Designing a minibinder for a PKD domain-containing protein

The target is a PKD domain-containing protein from Nocardioidaceae, and the sequence used may be a single domain of it.

Target sequence: MAFTFCPATQQYASPVLTTGLIRRAFAELPLPAGELVVQPPDGLTLVNFDTNFYTTSTRPIARTVTLLGQQVTLEATPATFHWDFDDGRSLSTDEPGAPYPRLDVTHNYLRTGTYRPSLSTTYTGRFRVGGGAWRQIPGTVTIDGTGRALRAIEAEPKLVGY

The site takes in strand and loop residues from Gln39 to Phe49, the loop pair Tyr100 and Pro101, and much of the stretch from Arg151 to Tyr162. The binder has 73 residues.

Starting binder: MKYLEITFPDDKEYIYYDPDTGKFYQELEKDLDPYEYAQLIFVLKKLIKKNPDDKDLKKALKKAIKELEKLIY

The two are predicted to dock like this:
């Protein structure tokens, strides 16, 4: 044997990637806060109007890192969306909302005021070592987004005729 | 001719309404997009509460809902 060997004669084991090491690497990924889209888009809504919320930040994100000398690909997938409406109410969904005219995630502000609704995204993960099979990462990572300014106002409609 | 004047704190908007035909239009007969129909439906419901005997408002509301549904199907 000039170069390589029987594994037994090497008396070494490949480094073992523990669940804890994988979970730490997953939790340390630079995952984006999802983009919160509010409709109406101009930072104004009407009291009691179905204000619509969605995110386009729905695609899995993959990163390859080196752990114990091994190449590990981590894939984070947005799975749960937490909508904080900043009026004491919130909602969690498995769906990312949708732009008008679909009203998948809506909220009615009951009082005039200034609010800062925000989106937090919970990612699930899977990993593979080299080109191996994908395996689930136990646990999740939640990334809090910055809020968007939103005023709830009254509008005064009038029917005019002549 | 009748029209809806919608006063916001910083702006006014106008949506023209012909009760004989049930048509809604903006300046130069521009169509309303789905977001504009959602706002129209909201303000029509408010007007109906204030004018419960106005049959044309109720007819206009039904028409606006139908037009919005066309835009999503």
């Amino acid at each position: 044997m000039a170069f390589t060997f029987c594994p037994a004669t090497q008396q070494y084991a490949s480094p073992v990637l523990t669940t804890g090491l994988i979970r730490r690497a997953f939790a340390e990924l630079p995952l984006p806060a999802g983009e919160l889209v509010v409709q109406p888009p101009d930072g104004l809504t009407l009291v009691n109007f179905d204000t619509n919320f969605y995110t386009t930040s729905t695609r899995p994100i993959a990163r390859t890192v080196t752990l114990l000398g091994q190449q590990v690909t981590l894939e984070a997938t947005p799975a749960t969306f937490h909508w904080d409406f900043d009026d004491g109410r919130s909602l969690s969904t498995d769906e990312p909302g949708a732009p008008y005219p679909r009203l998948d995630v809506t909220h009615n502000y009951l009082r005039t005021g200034t609010y800062r609704p925000s989106l937090s995204t919970t990612y699930t993960g899977r990993f593979r070592v080299g080109g191996g099979a994908w395996r689930q990462i136990p646990g999740t990572v939640t990334i809090d987004g910055t809020g968007r300014a939103l005023r709830a106002i009254e509008a005064e409609p009038k029917l005019v005729g002549y | 001719m009748k029209y809806l004047e919608i006063t916001f704190p910083d702006d006014k908007e106008y949506i023209y309404y012909d009760p004989d035909t049930g048509k809604f239009y903006q300046e130069l007969e521009k169509d309303l997009d789905p977001y504009e129909y959602a706002q129209l439906i909201f303000v029509l419901k408010k007007l109906i509460k204030k004018n419960p005997d106005d049959k044309d408002l109720k007819k206009a509301l039904k028409k606006a809902i139908k037009e919005l549904e066309k835009l999503i199907y």

All structures and binding effects described here are computed, and none is measured. Each mutant is built on the current lead, the best design so far, and compared with it. Changes are always in the binder, and target residues are marked as such.

Problem: The starting design has no reliable pose, so its contacts are unknown. What do P19F, in a loop, and Q39M, in the first helix, do?

Solution: The modelled interaction gets much stronger, and this mutant becomes the current lead. Phe19 rests against target Leu159 and Tyr162, while Met39 meets target Pro40, Leu46 and Phe49. Covering two greasy patches probably anchors the binder, though the credit cannot be divided.

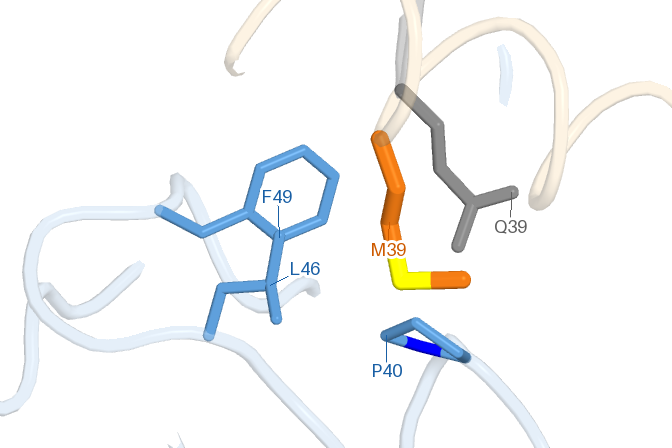
Q39M is shown with target Pro40, Leu46 and Phe49, with the old side chain gray, the new one orange and target residues blue. Only one of the repeated predictions is pictured each time, with dashes for its possible hydrogen bonds; only those that persist from model to model count as bonds in the text.

Problem: In the first helix, Ala38 touches target Phe49 and Tyr100, and Phe42 touches target Leu46, Asn48 and Phe49. How do A38V and F42H fare?

Solution: The pair underperforms in silico and is dropped. Val38 keeps the same partners. His42 hydrogen-bonds to the backbone of target Asn48 but leaves target Leu46, and binder Tyr35 rearranges its contacts. A polar ring may cover this patch less well.

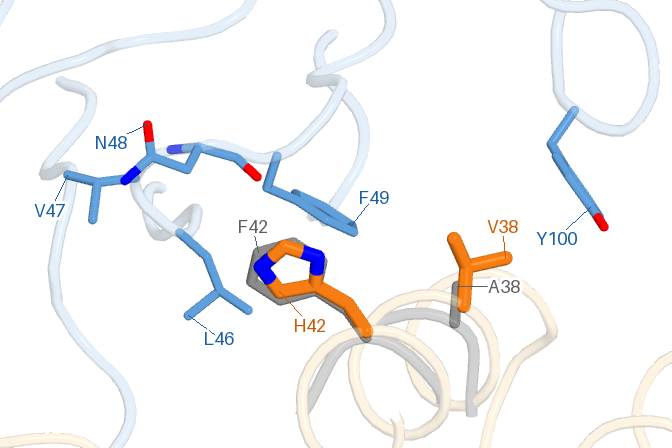
F42H and A38V are shown with target Leu46, Asn48, Phe49 and Tyr100.

Problem: Phe19 contacts target Leu159 and Tyr162. Tyr35, in the first helix, hydrogen-bonds to target Gln39 and lies against it and target Pro40, Pro41 and Tyr100. What follows from F19Y and Y35Q?

Solution: They are predicted to be very harmful. Tyr19 loses target Tyr162, Gln35 keeps its neighbours without the hydrogen bond, and binder Glu36 comes near the like charge of target Asp42. Losing a flat ring against the prolines may contribute.

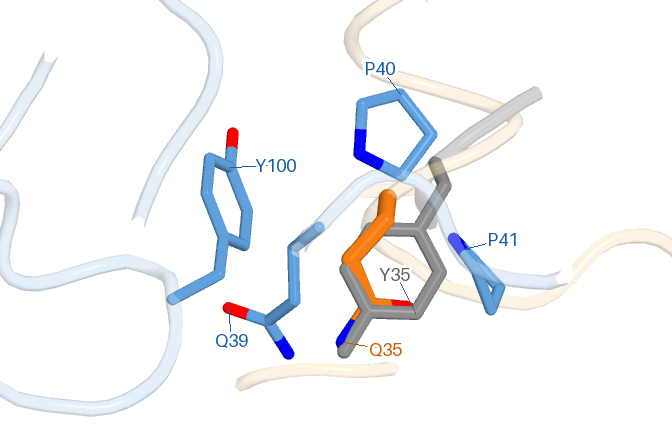
Y35Q is shown with target Gln39, Pro40, Pro41 and Tyr100.

Problem: Lys2, near the chain's start, touches target Tyr162. Glu5, in the first strand, pairs backbones with target Lys158, and Met39 covers target Pro40, Leu46 and Phe49. What about K2H, E5G and M39K?

Solution: The modelled interaction gets weaker. His2 and Gly5 keep those contacts, and Lys39 even adds a salt bridge to target Asp42 and a backbone hydrogen bond at target Leu44, while binder Phe19 leaves target Leu159. Burying a charge could be costly, as could a flexible glycine within a strand.

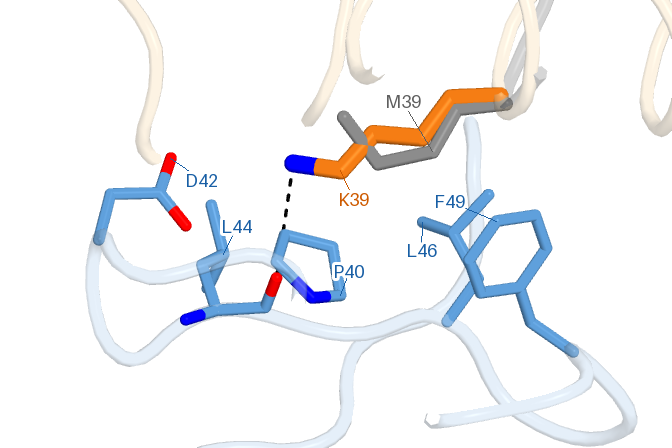
M39K is shown with target Pro40, Asp42, Leu44, Leu46 and Phe49.

Problem: Tyr35 hydrogen-bonds to target Gln39, and Asp56, in the second helix, only grazes target Tyr162. What do Y35F and D56V do?

Solution: Together they are predicted to be neutral, so the current lead stays. Phe35 gives up the hydrogen bond but keeps its neighbours, Val56 settles against target Tyr162, and binder Glu5 forms a salt bridge with target Lys158.

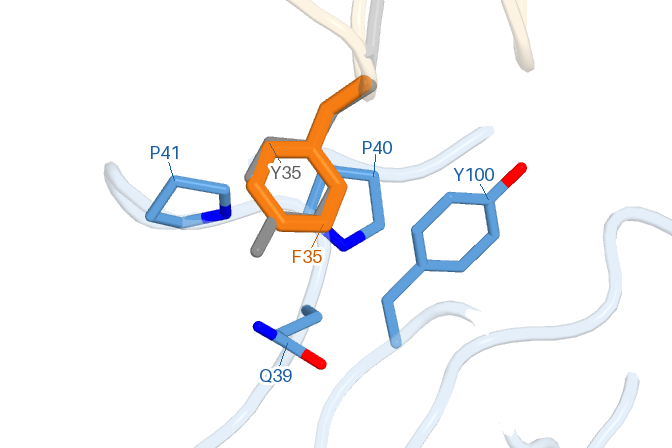
Y35F is shown with target Gln39, Pro40, Pro41 and Tyr100.

Problem: What happens with Y35F alone, removing the hydroxyl that bonds to target Gln39?

Solution: This mutant outperforms in silico and becomes the current lead. The ring still lies against target Gln39, Pro40, Pro41 and Tyr100. The hydrogen bond may not repay the cost of taking a hydroxyl out of water. By comparison, D56V appears to cancel this gain in the previous mutant.

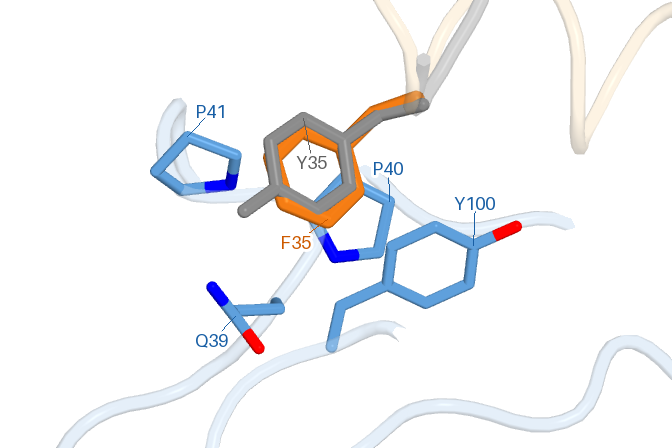
Y35F is shown beside target Gln39, Pro40, Pro41 and Tyr100.

Problem: In the second helix, Leu68 brushes target Tyr100, and Ile72 contacts target Tyr100 and Pro101. How do L68W and I72Y fare?

Solution: The prediction is that they are harmful. Both rings touch both target residues, and Trp68 adds a hydrogen bond to target Tyr100. These contacts do not explain the loss.

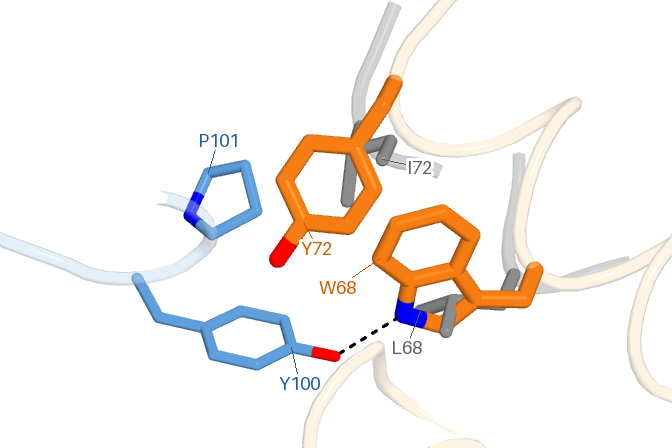
I72Y and L68W are shown with target Tyr100 and Pro101.

Problem: Pro9, just after the first strand, touches target Glu156, while Lys12, in the second strand, has no lasting partner. What do P9G and K12I do?

Solution: They strengthen the modelled interaction and are carried forward. Gly9 makes a backbone hydrogen bond with target Glu154, and Ile12 reaches target Leu44, although salt bridges to target Arg151 and Glu154 disappear. Glycine has the backbone NH that proline lacks, so longer strand pairing is one plausible cause.

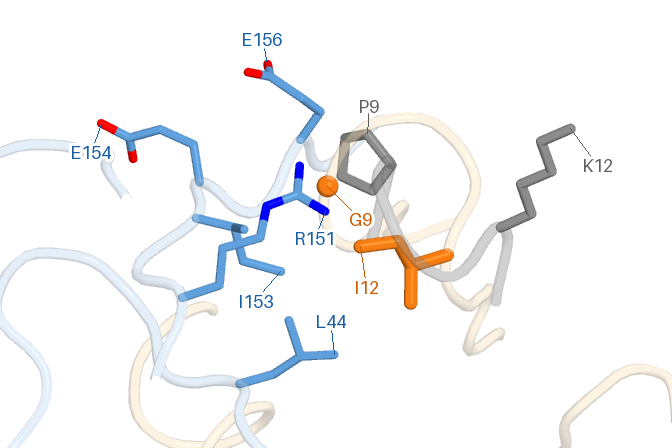
P9G and K12I are shown with target Leu44, Glu154 and Glu156.

Problem: Leu4, in the first strand, contacts target Pro157 and Leu159, and Phe42 covers target Leu46, Asn48 and Phe49. What follows from L4Y and F42K?

Solution: The mutant underperforms badly in silico, and no dependable pose remains. Either extra bulk in the strand or a charge on the greasy patch could be responsible.

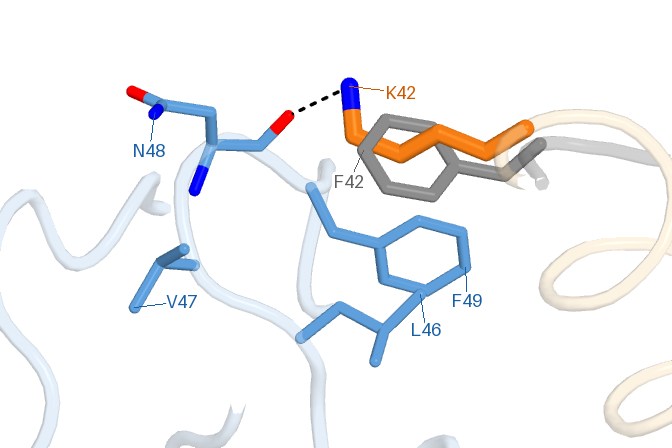
F42K is shown with target Leu46, Val47, Asn48 and Phe49.

Problem: Lys30 sits in a loop without lasting target contact. Does K30N matter?

Solution: It is predicted to be harmless but no help, and is not kept. Asn30 likewise finds no partner, which probably explains the indifference.

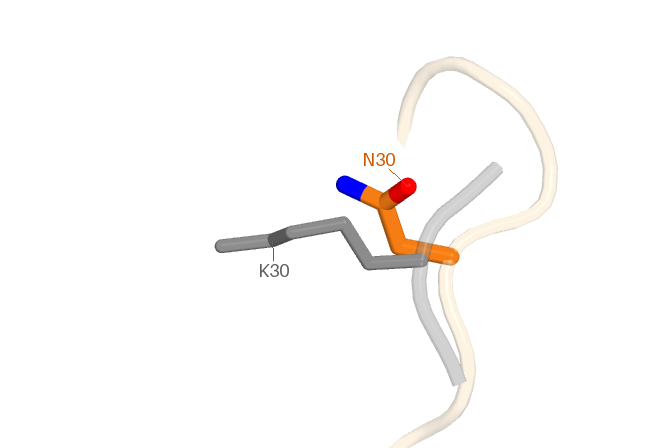
K30N is shown, with no target residue near enough to draw.

Problem: Ile12 touches target Leu44, while Met39 and Phe42 share target Leu46 and Phe49. What about I12V, M39F and F42R?

Solution: A weaker modelled interaction results. Val12 keeps its partner, and Phe39 adds target Pro40 and Thr45. Arg42 hydrogen-bonds to the backbone of target Val47 and Asn48 but abandons target Leu46. As with histidine, polar bonds may not make up for lost nonpolar cover.

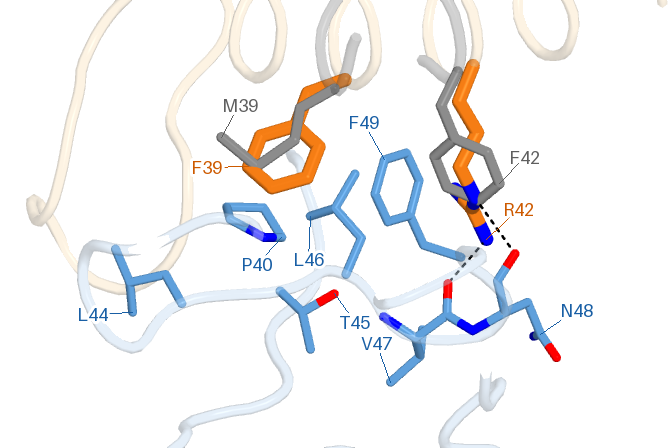
F42R and M39F are shown with target Thr45, Leu46, Val47, Asn48 and Phe49.

Problem: Loop residues Asp11 and Gln26 have no stable partners, and Leu47, in the first helix, touches target Pro157. What do D11G, Q26D and L47A do?

Solution: The trio is predicted to be helpful and gives the new current lead. Gly11 and Asp26 stay free, and Ala47 still touches target Pro157. Binder Met1 now pairs backbones with target Tyr162 and binder Phe8 regains target Ile153, while binder Leu4 and Ile12 loosen their contacts. A smaller residue at 47 may let the strand settle, but no change is isolated.

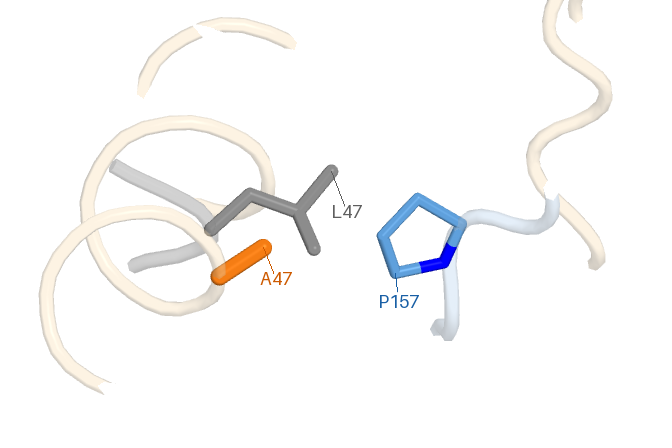
L47A is shown with target Pro157.

Problem: Leu4 now only skims target Pro157, Lys158 and Leu159. How does L4W fare?

Solution: The modelled interaction gets much weaker. Trp4 contacts target Leu159, and binder Ile12 gains contacts, but binder Glu5 loses its salt bridge to target Lys158. A large ring here probably disturbs the strand, which also fits the L4Y result.

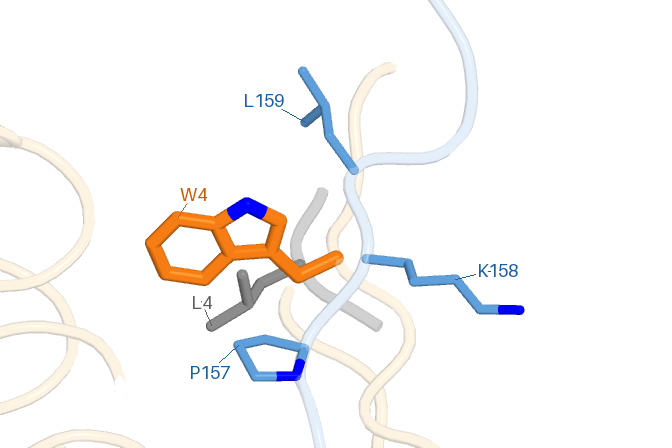
L4W is shown with target Pro157, Lys158 and Leu159.

Problem: Glu5 holds target Lys158 by backbone pairing and a salt bridge. Phe8, in the same strand, sits against target Leu46, Ile153 and Ala155. What follows from E5M and F8W?

Solution: In silico, this mutant underperforms by a wide margin. Met5 keeps the pairing and touches target Val160 but cannot form the salt bridge. Trp8 keeps the same neighbours, while binder Met1 unpairs from target Tyr162. Lost charge pairing or crowding may be to blame.

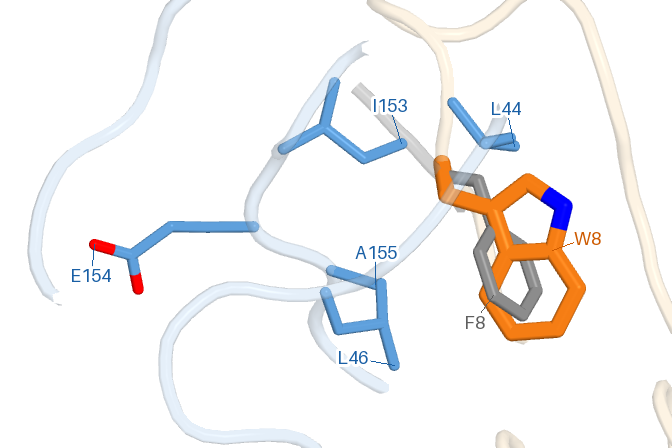
F8W is shown with target Leu46, Ile153 and Ala155.

Problem: Phe8 contacts target Leu46, Ile153 and Ala155. In the first helix, Pro34 grazes target Tyr100, and Lys46 again has a salt bridge with target Glu154. What about F8A, P34M and K46F?

Solution: Considerable harm is predicted. Met34 reaches target Tyr100, but Ala8 falls short of target Leu46, Phe46 finds no partner, and binder Glu5 loses its salt bridge. An unfilled hollow and the missing charge pairs are likely costs.

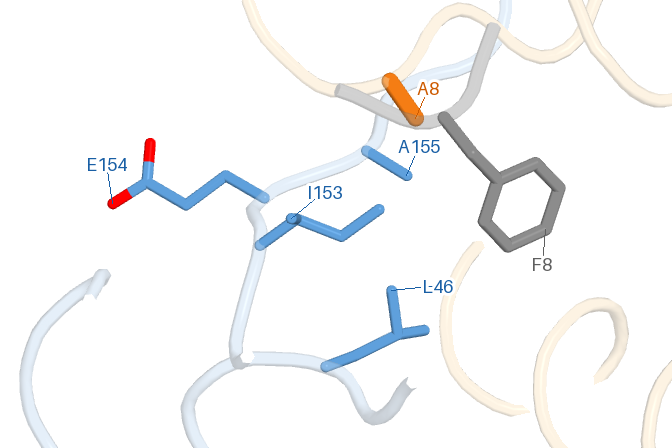
F8A is shown with target Leu46, Ile153 and Ala155.

Problem: Ile12 skims target Arg151 and Ile153, Phe35 lies against target Gln39, Pro40, Pro41 and Tyr100, and Leu68 brushes target Tyr100. What do I12K, F35Y and L68I do?

Solution: They greatly weaken the modelled interaction. Lys12 has no lasting contact, Ile68 stays marginal, and binder Glu5 loses its salt bridge. Tyr35 hydrogen-bonds to target Gln39 and the backbone of target Tyr100, yet the earlier Y35F result suggests that its hydroxyl is part of the cost.

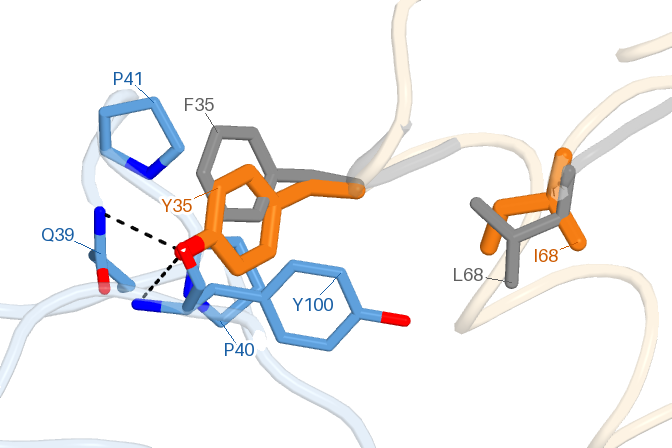
F35Y and L68I are shown with target Gln39, Pro40, Pro41 and Tyr100.

Problem: Ala38 touches target Phe49, and Ala47 touches target Pro157. How do A38V and A47W fare?

Solution: The mutant underperforms in silico. Val38 adds target Tyr100, and Trp47 adds target Glu156 and a backbone hydrogen bond at target Ala155, but binder Val43 leaves target Pro157. The extra bulk may displace the helix.

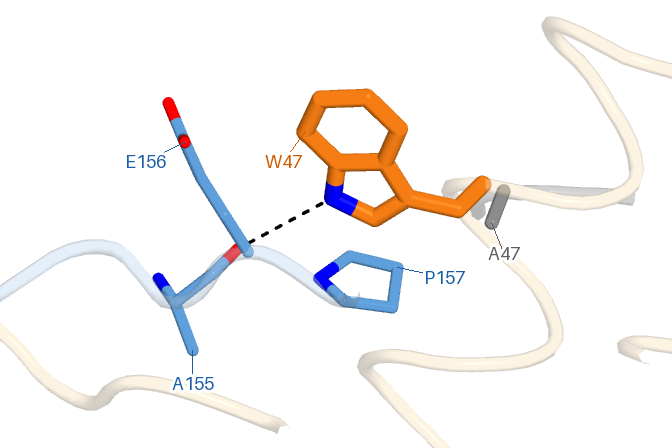
A47W is shown with target Ala155, Glu156 and Pro157.

The best design overall carries P9G, D11G, K12I, P19F, Q26D, Y35F, Q39M and L47A. It far outperforms the start in silico, and its interface is predicted with confidence.

Final binder: MKYLEITFGDGIEYIYYDFDTGKFYDELEKDLDPFEYAMLIFVLKKAIKKNPDDKDLKKALKKAIKELEKLIY

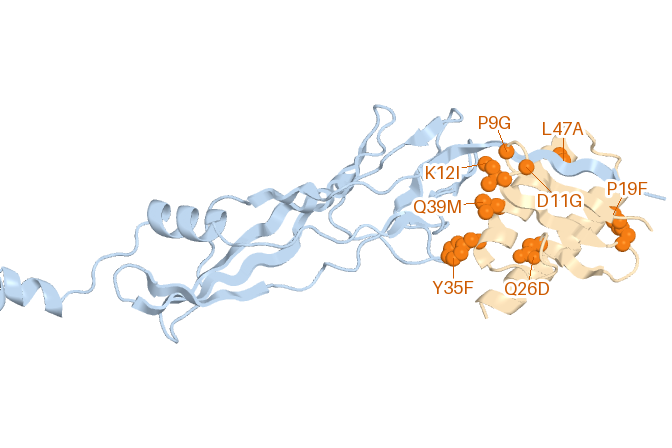
The final complex shows the target in pale blue and the binder in pale orange, with changed side chains as orange spheres.

The predictions favor a binder that lays a strand along the target's Glu154 to Tyr162, with backbone hydrogen bonds from binder positions 1, 3, 5, 7 and 9. Along it they favor glutamate at 5 facing target Lys158, phenylalanine at 8 against target Leu46, Ile153 and Ala155, and glycine at 9. Nearby, binder Phe19 covers target Leu159.

They also favor a largely nonpolar helix face: binder Phe35 against target Pro40 and Pro41, Met39 and Phe42 over target Leu46 and Phe49, and small residues at 38 and 47. At the edges, binder Lys46 pairs with target Glu154 and binder Ile72 meets target Tyr100 and Pro101.

Single changes argue against tryptophan at 4 and a hydroxyl at 35. Combined changes argue, less firmly, against polar or charged residues at 39 and 42, resizing at 8, and large rings at 47, 68 and 72. Extra contacts alone are a poor guide to predicted binding.